The target is a VRR-NUC domain-containing protein.

Target sequence: MTPEGEVRAYLKRRVKELGGAHRKLQWIARVGAPDEVAWWPGPVLGFFECKRPKGGRLSVPQEREIGRMREAGFNVYVTPTKEHVDAALEDLLRGR

Starting binder: SSLREDIEEFASAAGISVSQAIRILHGMVELGILIREDDDDDDDEDIPEEQLSPHERRLRRIWRAMARALRSYRKVYDAEMAKKKLLQ

All structures here are computed, and every binding effect is a prediction drawn from them rather than a measurement.

The first mutant puts phenylalanine in place of binder Met28, glutamine in place of Leu31, tyrosine in place of Arg36 and leucine in place of Arg74. On the target, Met28 touches Phe74; Leu31 touches Arg68, Met69 and Phe74; Arg36 hydrogen-bonds to Gln26; and Arg74 meets Ile28. The predicted result is a large setback. No reliable complex emerges, and no single mutation can be blamed.

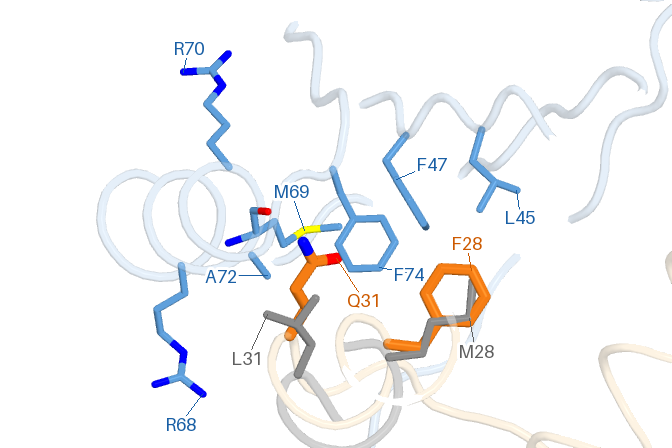
Gln31 and Phe28 overlaid on the earlier pose near target Arg68, Met69 and Phe74, with old side chains gray, new ones orange and target residues blue. Only one of the repeated predictions is pictured each time, with dashes for its possible hydrogen bonds; the text follows the consensus of the predictions, so the two can differ.

Next comes glycine in place of Leu31, with arginine in place of Asp41, which grazes target Arg23 and Lys24. Predicted affinity goes down sharply. The binder's placement becomes uncertain, perhaps because glycine removes a hydrophobic anchor, though the new positive charge may also contribute.

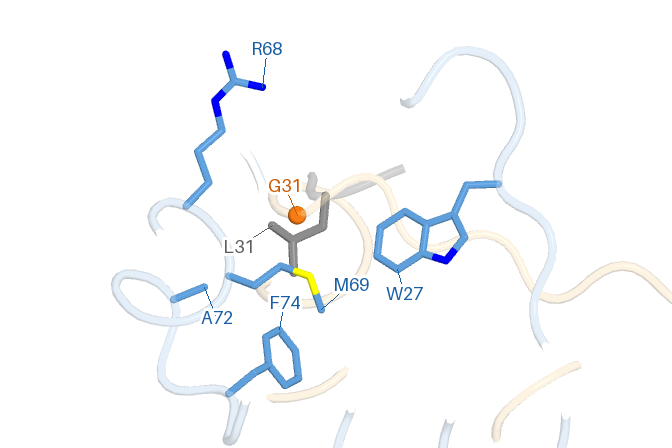
Glycine in place of Leu31, near target Arg68, Met69 and Phe74.

Now take tyrosine in place of Phe10, which brushes target Pro43, and alanine in place of Leu59, which rests against target Gly20, Ala21, Trp40 and Pro41. Modeled binding drops steeply. No dependable pose remains; alanine plausibly underfills the leucine's site, but its effect is not isolated.

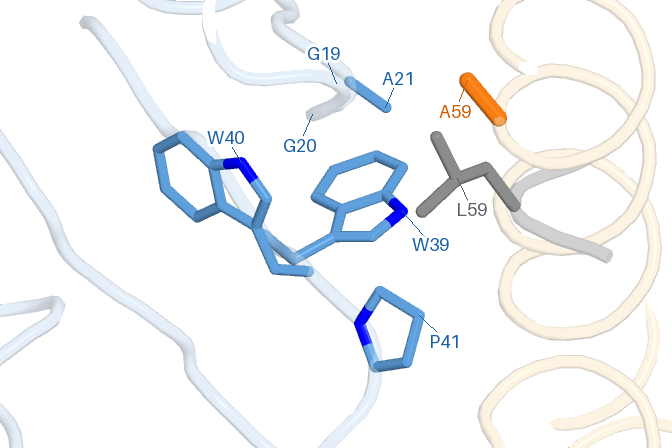
Alanine in place of Leu59, near target Ala21, Trp40 and Pro41.

Glutamate in place of Met28 alone changes a helix residue lying against target Phe74. The predicted outcome is a large loss, with no trustworthy pose. Burying a charge beside an aromatic ring probably costs too much.

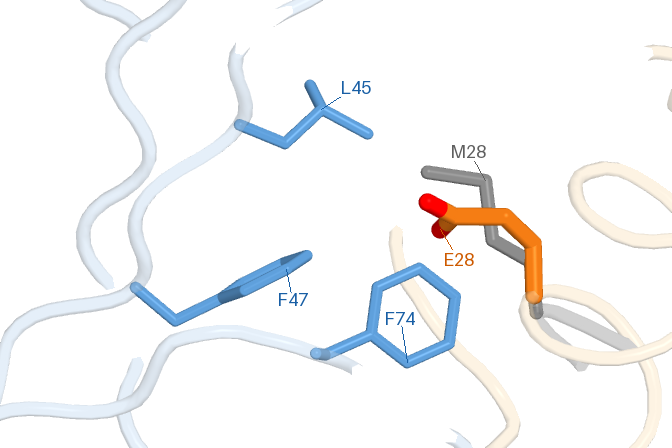
Glu28 overlaid on the earlier pose near target Leu45, Phe47 and Phe74.

Leucine in place of Ile35 alters a loop residue that grazes target Leu25. In the model this is an improvement, and it is carried forward. Leu35 still only grazes, but binder Leu34 gains target Ile28 and binder Leu59 packs against target Trp39, while some other contacts fade. Moving the side-chain branch away from the backbone may let the loop settle differently.

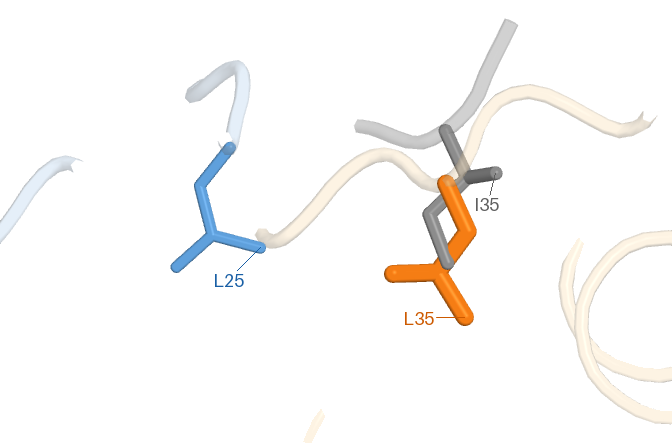
Leucine in place of Ile35, beside target Leu25.

The next mutant has lysine in place of Leu31 and valine in place of Leu34, which pairs its backbone with target Gln26 and touches target Ile28. Predicted affinity falls far below the best design so far. No clear pose survives. Lysine may suit the hydrophobic patch beside target Arg68 poorly, and valine could disturb the pairing.

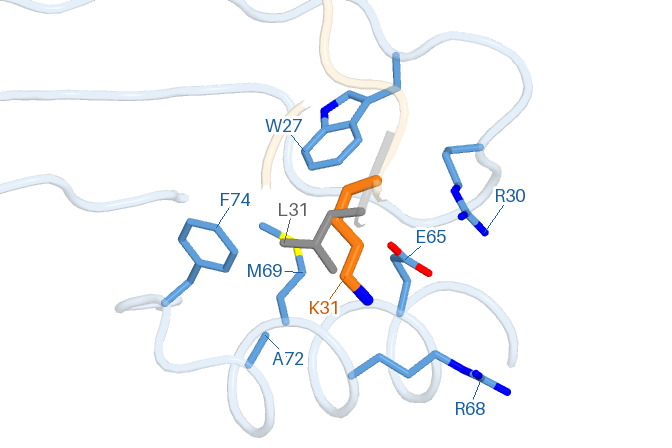
Lysine in place of Leu31, near target Arg68, Met69 and Phe74.

Consider arginine in place of Ile16, tyrosine in place of Leu35, asparagine in place of Asp43 and isoleucine in place of Arg58. Ile16 touches target Pro43, Leu35 grazes target Leu25, Asp43 has no stable partner, and Arg58 touches target Pro41. Computed binding drops heavily. Arg16 hydrogen-bonds to the target backbone at Gly42 and Pro43, and Asn43 to target Arg23, but Tyr35 loses contact and packing on target Val37 and Trp39 thins. The new bonds apparently do not compensate.

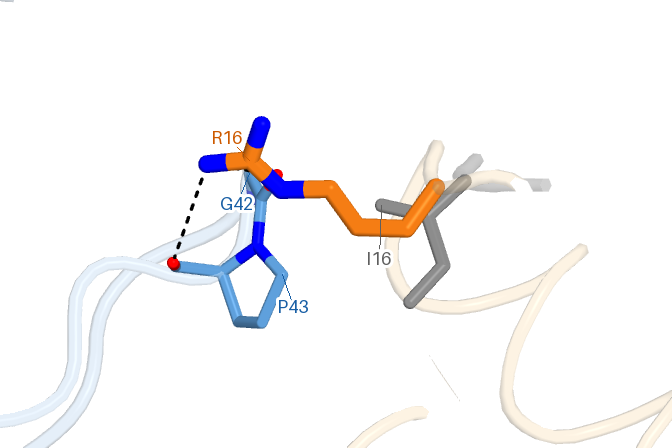
Arginine in place of Ile16, beside target Gly42 and Pro43.

Alanine in place of Gly27, which skims target Phe74, comes with methionine in place of Ile33, which touches target Trp27 and Phe47. The predicted outcome is a gain, and both are kept. Ala27 now packs against target Phe74 as binder Met28 loses that contact, and Met33 also reaches target Leu25. Either the added methyl group or the longer, flexible chain may fill the hydrophobic surface better.

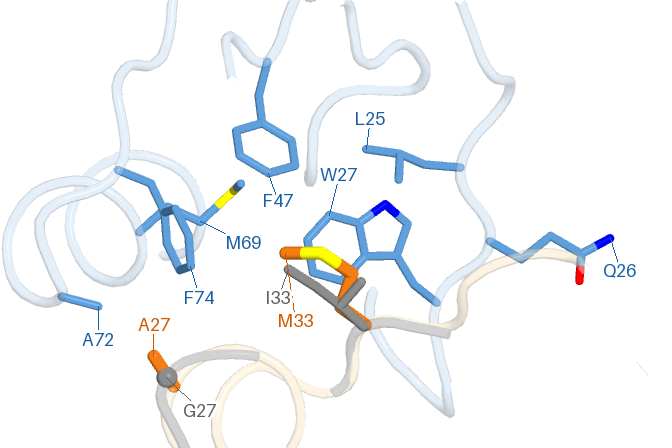
Ala27 and Met33 replacing glycine and isoleucine, near target Leu25, Trp27, Phe47 and Phe74.

Arginine in place of Gln20 changes a helix position with no lasting target contact. The prediction is roughly neutral, and it is not kept. Arg20 only brushes target Gly42 and Pro43, probably too lightly to matter.

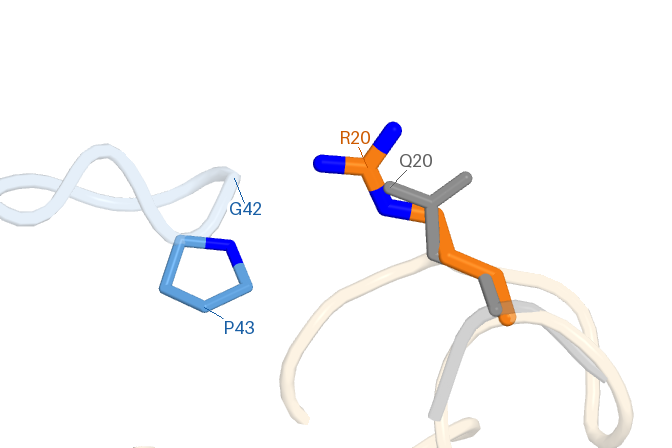
Arginine in place of Gln20, near target Gly42 and Pro43.

Next are valine in place of Ile16, now only grazing target Gly42 and Pro43, and aspartate in place of Glu30, whose backbone hydrogen-bonds to target Arg68. Predicted affinity stays about the same, and neither is kept. Both contacts persist, as seems reasonable: a backbone bond need not depend on side-chain length.

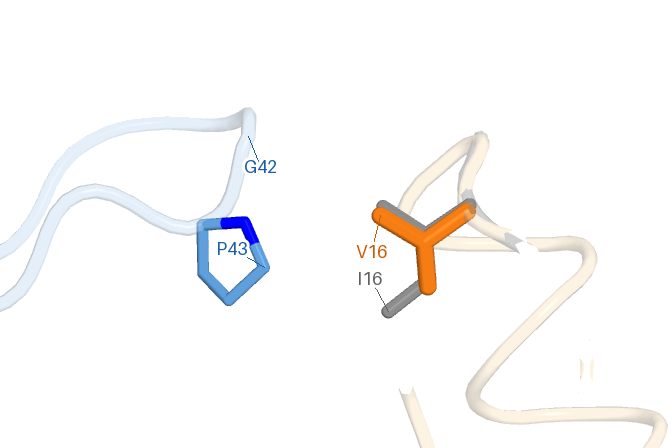
Valine in place of Ile16, near target Gly42 and Pro43.

Another mutant puts glycine in place of both Ala14 and Met33, phenylalanine in place of Leu34 and methionine in place of Leu59. On the target, Ala14 skims Gly42 and Pro43; Met33 covers Leu25, Trp27 and Phe47; Leu34 pairs with Gln26; and Leu59 touches Trp39 and Pro41. Modeled binding drops drastically, leaving no credible pose. Losing the Met33 side chain is one plausible cause among several.

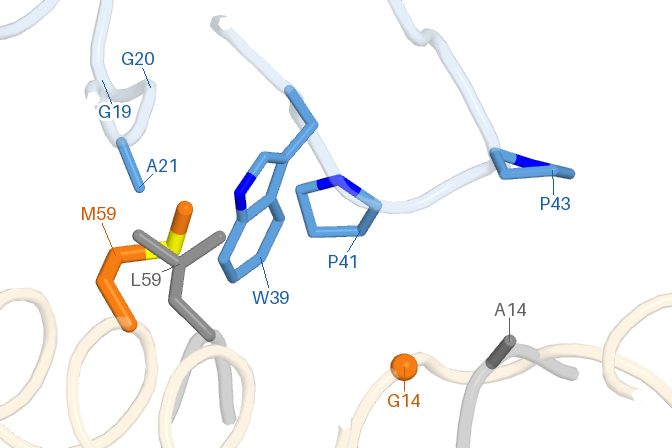
Met59 and Gly14 replacing leucine and alanine, near target Trp39, Pro41 and Pro43.

Now consider glutamate in place of Asp40, aspartate in place of Glu49, valine in place of Leu70 and glutamate in place of Val76. None holds steady contact with the target. The predicted outcome is an improvement, and all four carry forward. The new residues make no steady contact either, yet binder Ala14, Met28 and Leu35 now pack against target Pro43, Phe74 and Leu25, respectively. The effect seems indirect, and the contacts do not reveal its source.

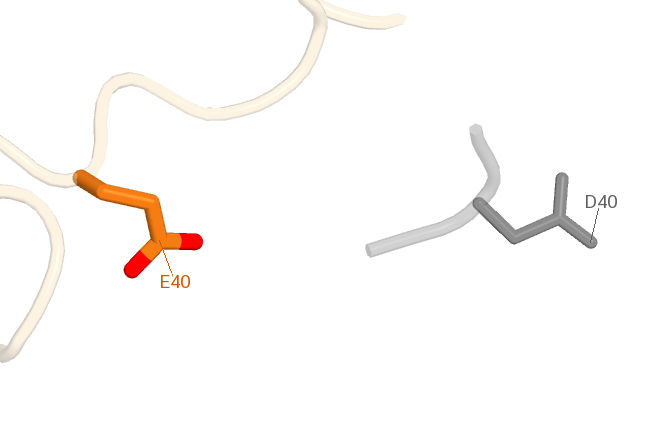
Glutamate in place of Asp40, with the old binder overlaid on the new pose and no target residue close enough to draw.

Leucine in place of Gly32, whose backbone pairs with target Ile28, comes with glutamine in place of Leu59, which is nestled against target Ala21, Trp39 and Pro41. The model reports a major setback and no settled pose. The loop may need glycine's backbone freedom, or the hydrophobic site may disfavor an amide.

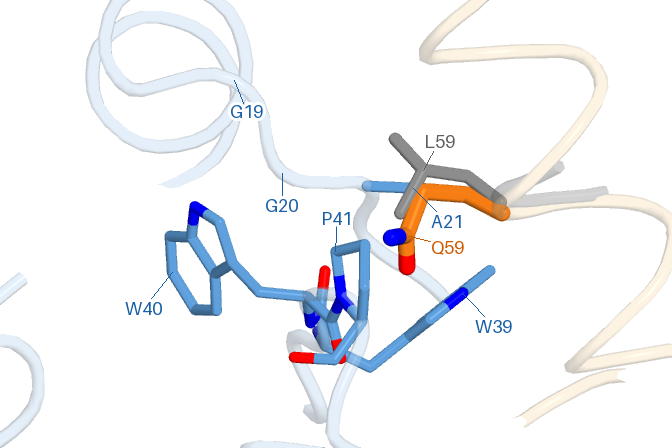
Gln59 overlaid on the earlier pose near target Ala21, Trp39 and Pro41.

Next, glycine returns in place of Ala27 and leucine in place of Val70, with asparagine in place of both Leu31 and Arg36. On the target, Ala27 touches Phe74; Leu31 touches Arg68, Met69 and Phe74; and Arg36 bonds to Arg23 and Gln26. Binder Val70 has no steady partner. Predicted affinity goes down. Asn31 hydrogen-bonds to target Arg30 and Met69, and Asn36 still bonds to target Gln26, but positions 27 and 31 no longer pack against target Phe74. That lost cover may outweigh the new bonds.

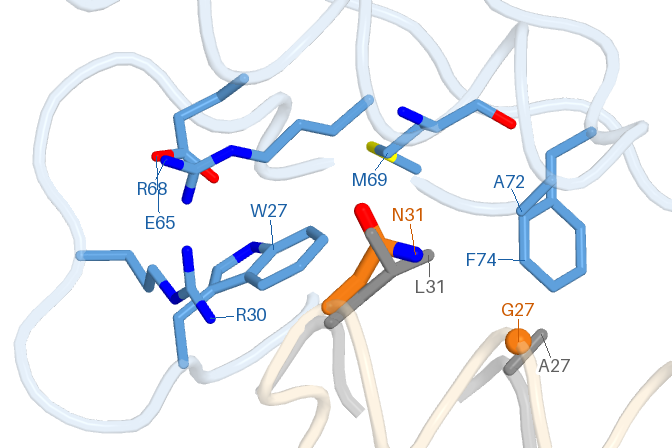
Asn31 and Gly27 replacing leucine and alanine, near target Arg30, Met69 and Phe74.

Take alanine in place of Leu31, phenylalanine in place of Leu34, glutamine in place of Asp38 and glutamine in place of Leu59. The leucines sit at target Phe74, Gln26 and Trp39, respectively, while Asp38 grazes target Arg23. Computed binding drops severely. No convincing pose forms, probably because three packing sites change at once.

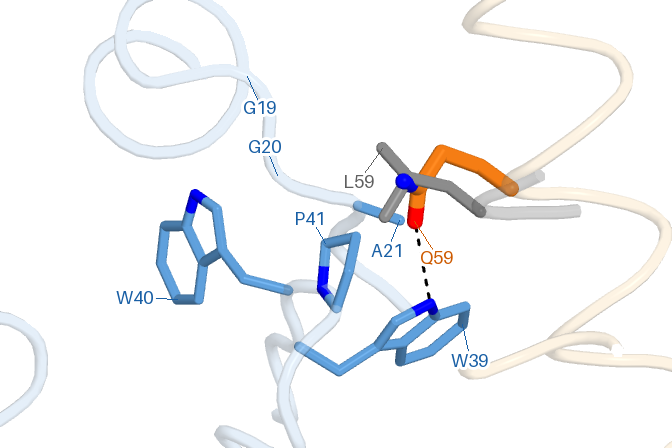
Glutamine in place of Leu59, near target Ala21, Trp39 and Pro41.

A further mutant has methionine in place of Ile16, leucine in place of Ile24, phenylalanine in place of Met28 and serine in place of Arg36. Both isoleucines touch target Pro43, Met28 touches target Phe74, and Arg36 bonds to target Arg23 and Gln26. The predicted outcome is a loss. Met16 and Phe28 retain their partners and Leu24 shifts to target Leu45 and Phe74, but Ser36 loses both hydrogen bonds. Binder Met33, Leu35 and Met66 also shed contacts, so a loosened loop may be partly responsible.

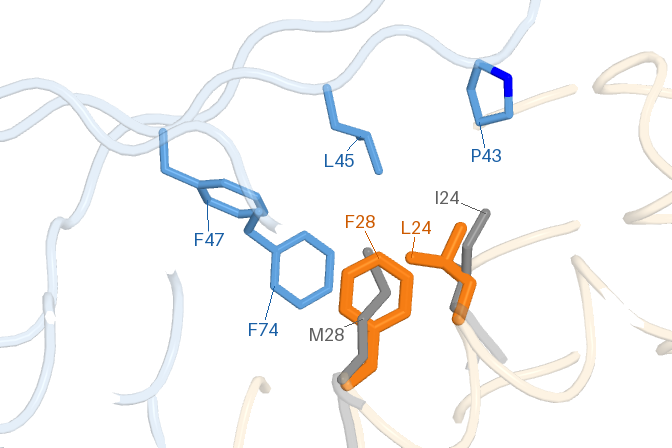
Leu24 and Phe28 replacing isoleucine and methionine, near target Pro43, Leu45 and Phe74.

The best design overall carries Ala27, Met33, Leu35, Glu40, Asp49, Val70 and Glu76, and is predicted to bind far better than the starting binder.

Final sequence: SSLREDIEEFASAAGISVSQAIRILHAMVELGMLLREDDEDDDDEDIPDEQLSPHERRLRRIWRAMARAVRSYRKEYDAEMAKKKLLQ

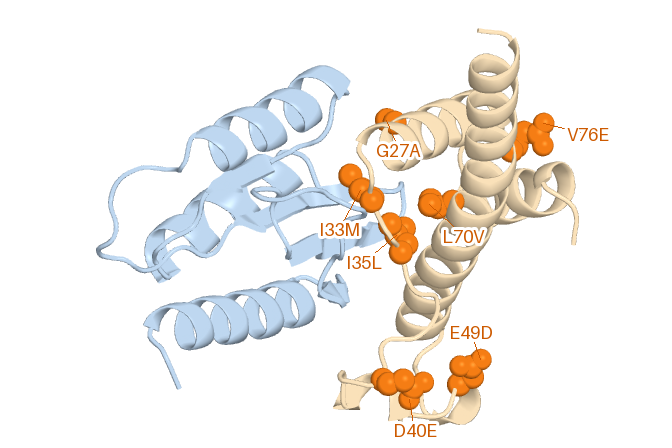
The final complex, with the target pale blue, the binder pale orange and the changed side chains as orange spheres.

The predictions favor hydrophobic cover of the target's Phe74 region: alanine at binder position 27, methionine at 28, leucine at 31, and methionine at 33, reaching target Leu25, Trp27 and Phe47. They favor a loop that pairs its backbone with target Gln26 and Ile28 through binder Leu34 and Gly32, supported by Leu35 and the hydrogen bonds of Arg36. Binder Leu59, Ile62 and Trp63 form another hydrophobic anchor around target Trp39, while binder Glu45 makes a salt bridge with target Arg23.

The models argue against a negative charge at binder position 28 and against trading hydrophobic packing for hydrogen bonds. Every mutant replacing Leu31, Leu34, Arg36 or Leu59 is predicted to do worse, though always alongside other mutations. Binder positions 16, 20 and 30 appear more forgiving, accepting valine, arginine and aspartate, respectively, with little predicted change.